Side-chain swaps in a minibinder against a Gemmatimonas four helix bundle protein

The target is a four helix bundle protein from Gemmatimonas: MQNPANLEVWRRSMDLAVELHRVARGIPGRSAPGLSAQLRRAVASIPANIAEGVGQPSPGLVAKHLAIAIASNFEVETHLLLAVRLCPSLGTCDEALDELRQLRRMLYALRTHYQRQSLSERTP

The starting minibinder is: SKKEMLKLFEENYKEQAKFLKKYIKDSPDLGSKEEKKVVRNSAKNLKLIAETIAELEEEIEEEE

Co-folded model of the target and the binder:
């Protein structure tokens, strides 16, 4: 990873994925069928798409993968809120929700950077 | 509380809808597999949130 911001957002999204995998293991399958798997899939998708994006040869392709990471970030928040609603023993997960929103802001900024770079390279 | 949860789902819906609207505006042909995936996943998630909001509103009304 050549851009320091890409490494920071990737590292923090990896840490969040580990934390939310642990949270997801606490979701009873009977009371919330499929939710644990959906949460785990969505949260793993964030760092996966950051990593896939930074490996792309063009800034336009980087921006496209960052958009997928942003969509996955929203999906994680939805699933986490639903888990909190259906499984009160998990608590409110306020710290994880705040981290999701901070990561989302960072991802917006990075995507905007690469999207603007992509347009500049197309306009000789 | 259920009212606090409702507010959090409404905020998530609003922010995600704003993202999707801007994304579609900025990607007028939606030509790539990645672009179509973003739209499909966001739309599916927005539907889930809307259904959850409706459920919460009914639960709150029943308690009042």
């Amino acid at each position: 990873m050549q851009n320091p911001a890409n490494l920071e957002v990737w590292r923090r999204s990896m840490d969040l994925a580990v934390e939310l995998h642990r949270v997801a293991r606490g979701i009873p399958g009977r009371s919330a069928p499929g939710l644990s798997a959906q949460l785990r899939r969505a949260v793993a998708s964030i760092p996966a798409n950051i990593a896939e994006g930074v490996g792309q040869p063009s800034p336009g392709l980087v921006a496209k993968h960052l958009a997928i990471a942003i969509a996955s970030n929203f999906e994680v928040e939805t699933h986490l809120l639903l888990a909190v609603r259906l499984c009160p023993s998990l608590g409110t997960c306020d710290e994880a929700l705040d981290e999701l929103r901070q990561l989302r802001r960072m991802l917006y900024a990075l995507r905007t950077h690469y999207q603007r770079q992509s347009l500049s390279e197309r306009t000789p | 509380s259920k009212k606090e949860m409702l507010k959090l789902f409404e905020e998530n819906y609003k922010e995600q809808a704003k993202f999707l609207k801007k994304y579609i505006k900025d990607s007028p042909d939606l030509g790539s597999k990645e672009e179509k995936k973003v739209v499909r996943n966001s739309a599916k998630n927005l539907k889930l949130i809307a259904e959850t909001i409706a459920e919460l509103e009914e639960e709150i009304e029943e308690e009042e």

All structures and binding effects described here are computed predictions, and none is an experimental measurement.

1. The first candidate carries N12L and F19S. In the binder's first helix, Asn12 touches target Glu77 and Leu81 and hydrogen-bonds to Thr78, while Phe19 lies against target Ile70, Ala71, Phe74 and Tyr108. The modelled interaction gets much weaker. No reliable pose emerges, so new contacts cannot be read. Serine may leave that largely hydrophobic patch uncovered, but the two swaps are not separated.

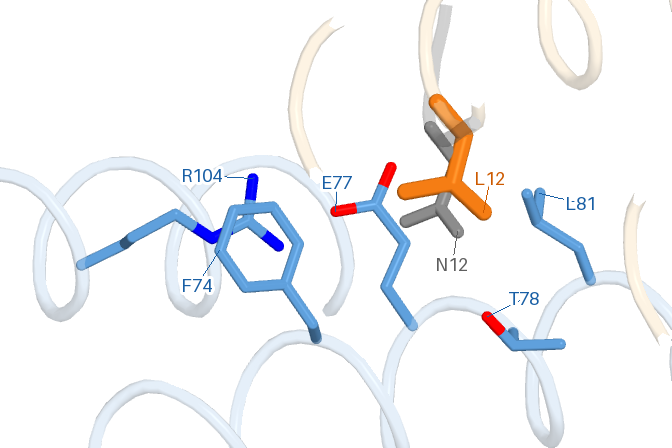
N12L laid onto the parent's pose, with the old side chain gray, the new one orange, and target residues including Phe74, Glu77 and Thr78 blue. Dashes in these pictures mark polar contacts in a single prediction; a bond that most other predictions lack is treated as absent in the text.

2. M5L and E15Y also alter the first helix, where Met5 rests on target Leu81 and Arg85, and Glu15 on target Phe74. The result is a much weaker modelled interaction, again without a dependable placement of the binder. Tyrosine might fit poorly beside Phe74, though there are no contacts to confirm it.

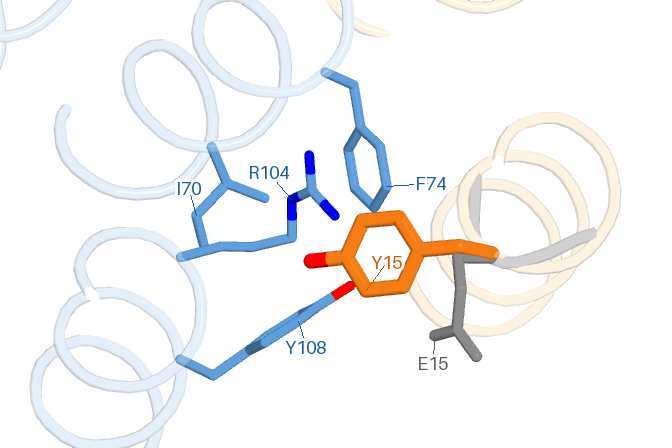
E15Y laid onto the parent's pose, near target Ile70, Phe74, Arg104 and Tyr108.

3. F19T replaces the binder ring that covers target Ile70, Ala71, Phe74 and Tyr108, and T52V changes a second-helix threonine touching target Arg85. The modelled interaction weakens greatly, and the starting design remains the parent. The binder's position is too uncertain to interpret. One possibility is that a short, branched threonine cannot reach the target's aromatic rings.

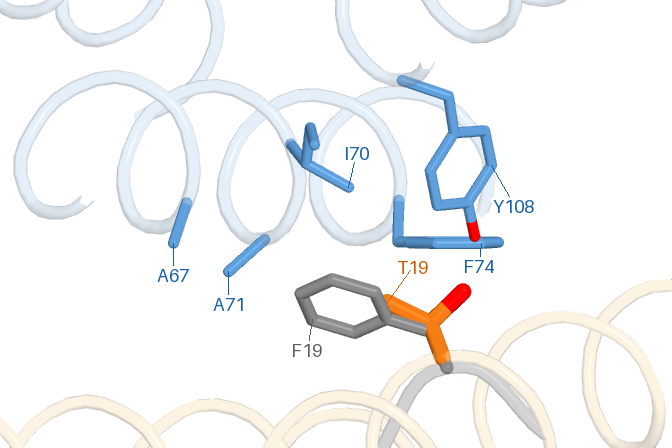
F19T laid onto the parent's pose, among target Ile70, Ala71, Phe74 and Tyr108.

4. D26E and N41K change two little-used binder positions: Asp26, in the first helix, only grazes target Gln115, and Asn41, in the second, has no consistent partner. The modelled interaction gets much stronger, and this candidate becomes the parent. Glu26 forms a salt bridge with target Arg111. Lys41 lies along target Ile68 and Ala71, hydrogen-bonds to Ser72 and pairs with Glu75. Both longer side chains seem to bring a complementary charge within reach, so neither can take sole credit.

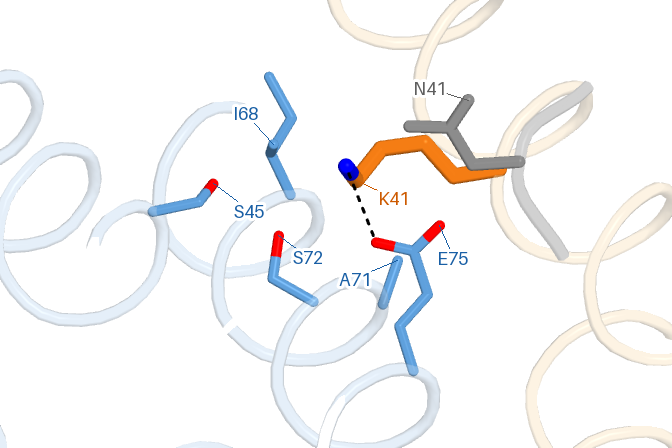
N41K beside target Ile68, Ala71, Ser72 and Glu75.

5. M5L is paired with P28K. Binder Met5 contacts target Leu81 and Arg85, while Pro28, in the connecting loop, makes no lasting contact. A stronger modelled interaction follows, and both swaps are carried forward. Leu5 touches target Val84 and Arg85, Lys28 finds no steady partner, and binder Lys41 loses its hydrogen bond to target Ser72. These contacts do not clearly explain the gain.

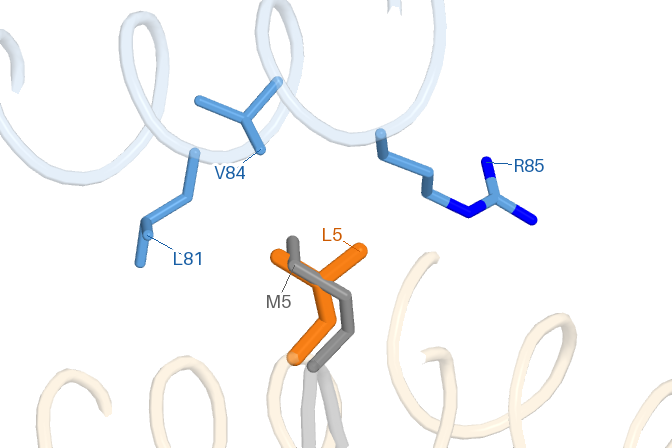
M5L with target Leu81, Val84 and Arg85.

6. N12K and Q16L sit a turn apart on the first helix. Asn12 touches target Glu77 and hydrogen-bonds to Thr78, and Gln16 leans on target Phe74. The modelled interaction gets weaker. Leu16 keeps the Phe74 contact, and Lys12 hydrogen-bonds to both Thr78 and the Phe74 backbone. The lysine also approaches target Arg104, however, and repulsion between the positive charges may outweigh the extra bond.

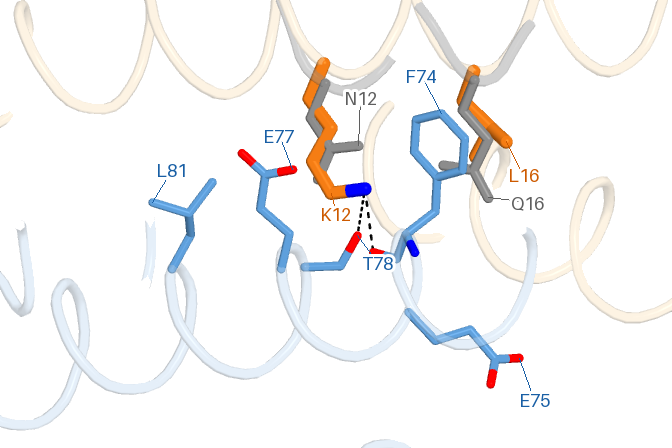
N12K and Q16L facing target Phe74, Glu77 and Thr78.

7. F9I and F19M exchange two first-helix rings for nonaromatic hydrophobic side chains. In the parent, Phe9 meets target Leu81 and Leu82, and Phe19 meets target Ile70, Phe74 and Tyr108. This candidate's modelled interaction is much weaker. Ile9 no longer reaches Leu82, and Met19 gives up Ile70. Thinner packing at two sites is a plausible cause, with each swap's share unknown.

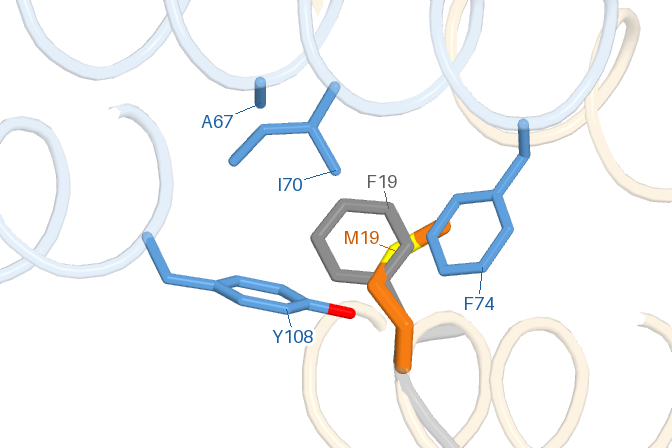
F19M against target Ala67, Ile70, Phe74 and Tyr108.

8. T52Y and L56F put rings late in the second helix, where Thr52 and Leu56 both touch target Arg85. The modelled interaction weakens. Phe56 stays on Arg85 and Tyr52 settles on target Leu82, while binder Leu48 loses contact with target Thr78 and Leu82. The added bulk may displace packing that was already useful.

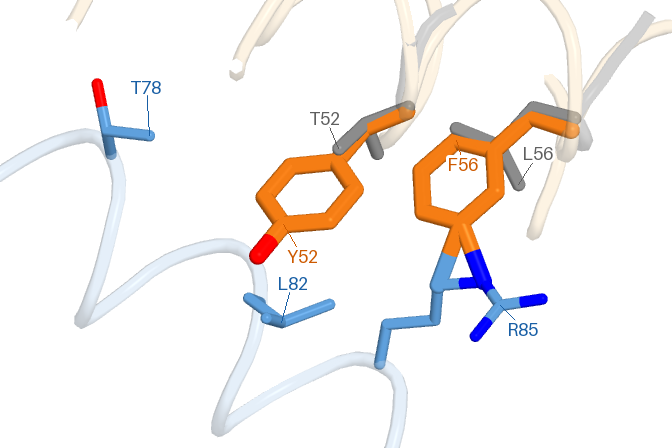
T52Y and L56F near target Thr78, Leu82 and Arg85.

9. E35D and V38A shorten two second-helix residues: Glu35, which rests against target Lys64, and Val38, which touches target Ala67 and Ile68. The modelled interaction is essentially unchanged, and the parent stays. Asp35 adds a salt bridge to Lys64, and Ala38 keeps the valine's partners. A better charge pair could be offset by the smaller hydrophobic surface of alanine.

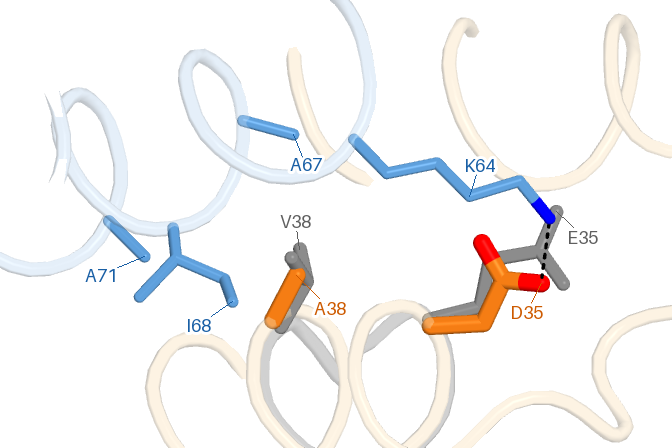
V38A and E35D with target Lys64, Ala67 and Ile68.

10. N12L and E35D now come together. Binder Asn12 contacts target Glu77 and hydrogen-bonds to Thr78, and binder Glu35 touches target Lys64. The modelled interaction gets stronger, making this the new parent. Leu12 trades the hydrogen bond for packing against target Phe74, Glu77 and Thr78. Asp35 forms its salt bridge with Lys64, which also gains a hydrogen bond with binder Ser32. Both changes plausibly help, and leucine's acceptance here suggests that F19S was the larger problem in candidate 1, although the parent differs.

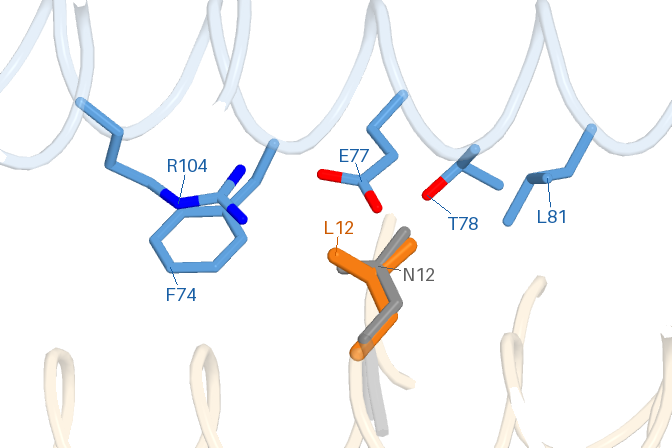
N12L among target Phe74, Glu77, Thr78 and Leu81.

11. E34G and I49Y lie far apart on the second helix. Glu34 contacts target Lys64, His65 and Ile68, and Ile49 contacts target Thr78. The modelled interaction becomes much weaker. Gly34 only brushes Ile68. Tyr49 hydrogen-bonds to Thr78 and the target's Phe74 backbone, but binder Asn45 loses its own bond to that backbone and binder Leu12 comes off Thr78. Glycine probably costs packing and helix stability, while tyrosine may crowd its neighbours.

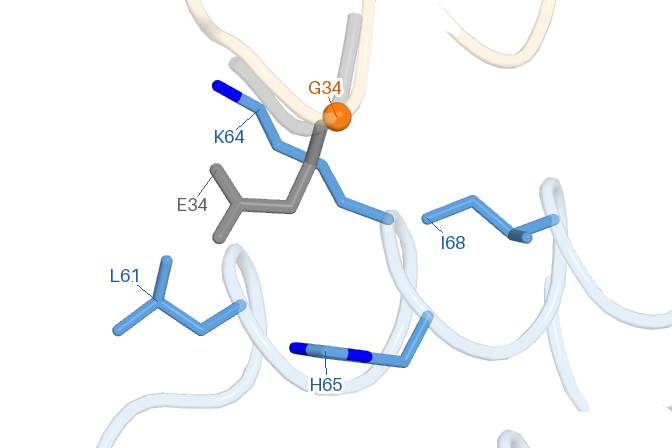
E34G beside target Leu61, Lys64, His65 and Ile68.

12. E15R and F19E rearrange charge on the first helix. Glu15 touches target Phe74, pairs with Arg104 and hydrogen-bonds to Tyr108, while Phe19 covers target Ala67, Ile70, Phe74 and Tyr108. The outcome is a weaker modelled interaction. Arg15 retains only Phe74, and Glu19 keeps all but Ala67. The lost polar bonds and a carboxylate on a hydrophobic patch are both likely costs.

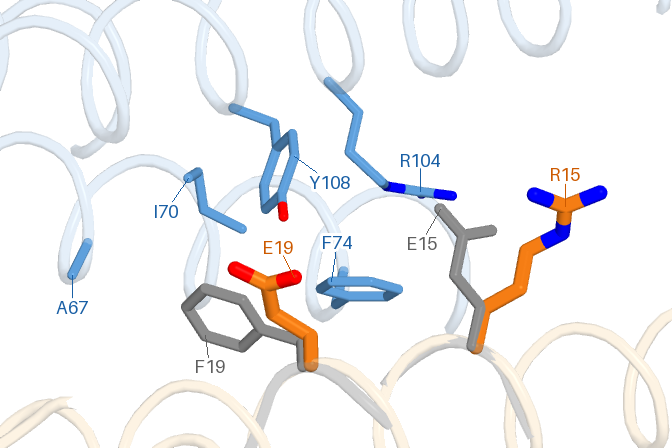
F19E and E15R near target Ile70, Phe74, Arg104 and Tyr108.

13. L12T shrinks the binder leucine lying on target Phe74, Glu77 and Thr78, and F19W enlarges the ring over target Ala67, Ile70, Phe74 and Tyr108. The modelled interaction holds about level, and neither swap is kept. Thr12 now contacts only Glu77, with a hydrogen bond, and Trp19 keeps every partner except Phe74. The new bond and larger ring may compensate for the lost packing.

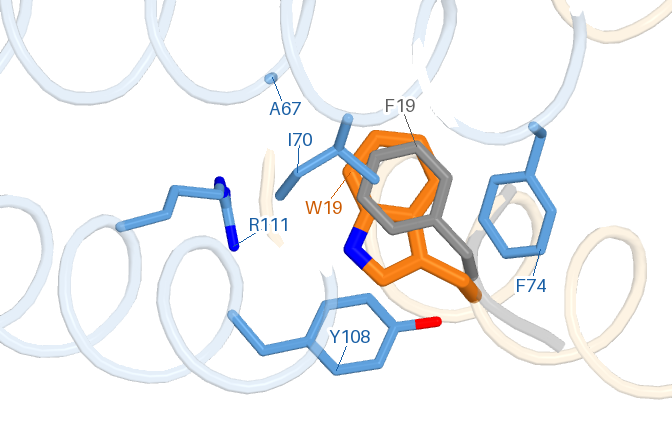
F19W with target Ala67, Ile70, Phe74 and Tyr108.

14. K37D and N45H both fall in the second helix. Lys37 rests on target Ile68, while Asn45 touches target Glu75 and hydrogen-bonds to Thr78 and the Phe74 backbone. The modelled interaction gets far weaker. His45 touches only Glu75 and makes neither bond. Asp37 stays on Ile68, but binder Lys41 loses that residue and its bond to target Ser72. Histidine probably cannot reproduce asparagine's bonding geometry, though the charge reversal may also contribute.

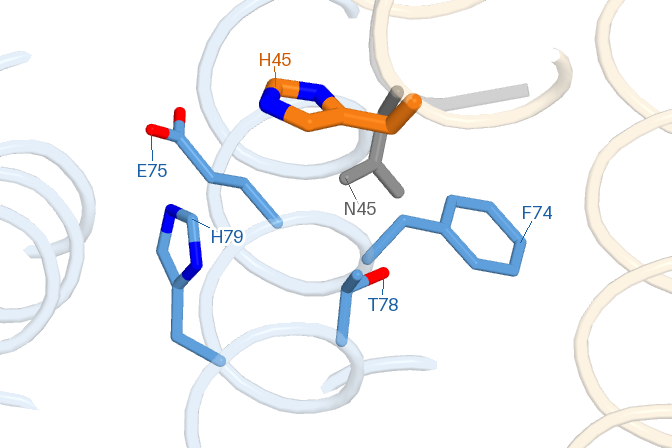
N45H facing target Phe74, Glu75, Thr78 and His79.

15. F19S and Y23V remove neighbouring first-helix rings. Phe19 spans target Ala67, Ile70, Phe74 and Tyr108, and Tyr23 meets target Ala67 and Arg111. A much weaker modelled interaction results. Neither new residue holds a stable contact, the binder shifts, and its Ser32 loses the hydrogen bond to target Lys64. Together, the two rings appear to help seat this end of the binder.

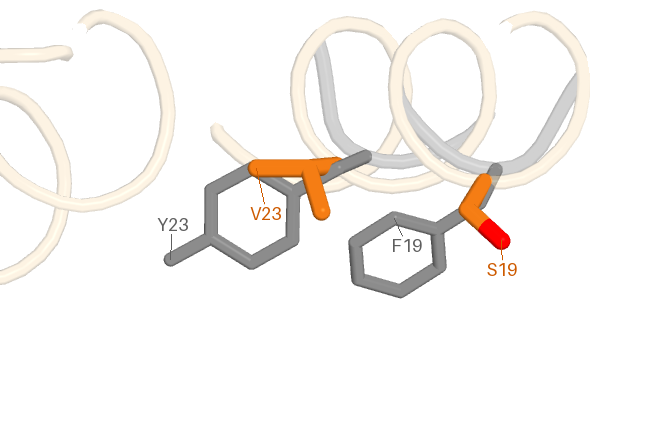
F19S and Y23V, with the parent binder laid onto the candidate's pose and no target residue drawn.

16. F19N is combined with T52V. Binder Phe19 covers target Ala67, Ile70, Phe74 and Tyr108, and binder Thr52 touches target Leu82. The modelled interaction stays about the same, and the parent is retained. Asn19 still reaches Phe74 and Tyr108, and Val52 keeps Leu82, although binder Leu48 loses it. A ring at position 19 thus seems dispensable in this setting. Valine may offset a loss there, but the contacts do not settle the question.

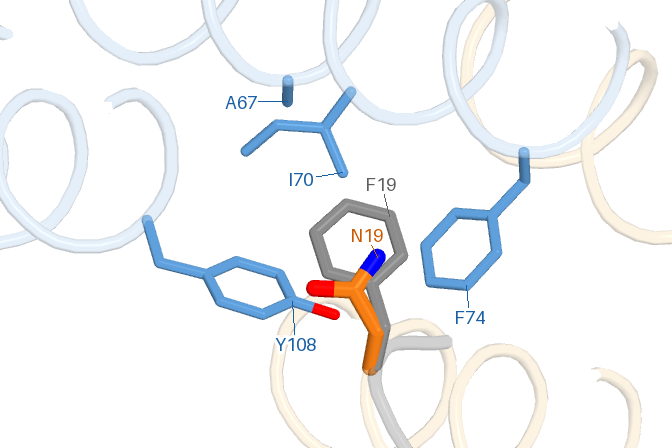
F19N against target Ala67, Ile70, Phe74 and Tyr108.

The best design overall is candidate 10, which carries M5L, N12L, D26E, P28K, E35D and N41K and has a much stronger modelled interaction than the start. Its sequence is: SKKELLKLFEELYKEQAKFLKKYIKESKDLGSKEDKKVVRKSAKNLKLIAETIAELEEEIEEEE

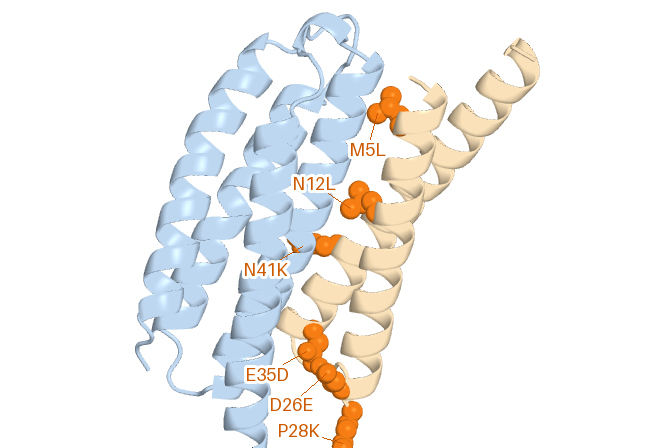
The whole final complex, with the target pale blue, the binder pale orange and side chains that differ from the start as orange spheres.

The predictions favor a binder with a largely hydrophobic face on its first helix: Phe9 on target Leu81 and Leu82, Leu12 between target Phe74 and Thr78, and Phe19 and Tyr23 over the target surface around Ala67 and Tyr108. Position 19 has some latitude, since candidates with tryptophan or asparagine hold level, whereas those with serine, threonine, methionine or glutamate fall back. On the second helix, the preference is for asparagine at 45, bonded to target Thr78 and the Phe74 backbone, with nonaromatic side chains packing at 48, 49, 52 and 56.

Around this core, the predictions favor complementary charges of suitable reach: binder Glu15 for target Arg104, Glu26 for Arg111, Asp35 for Lys64 and Lys41 for Glu75. Binder Glu55 and Glu59 pair with target Arg85 but are not varied. The predictions argue against positive charge at binder positions 12 and 15, glycine at 34, histidine at 45 alongside aspartate at 37, and added rings near target Thr78 and Leu82. Because every swap is made with a partner, each single-position preference remains an inference.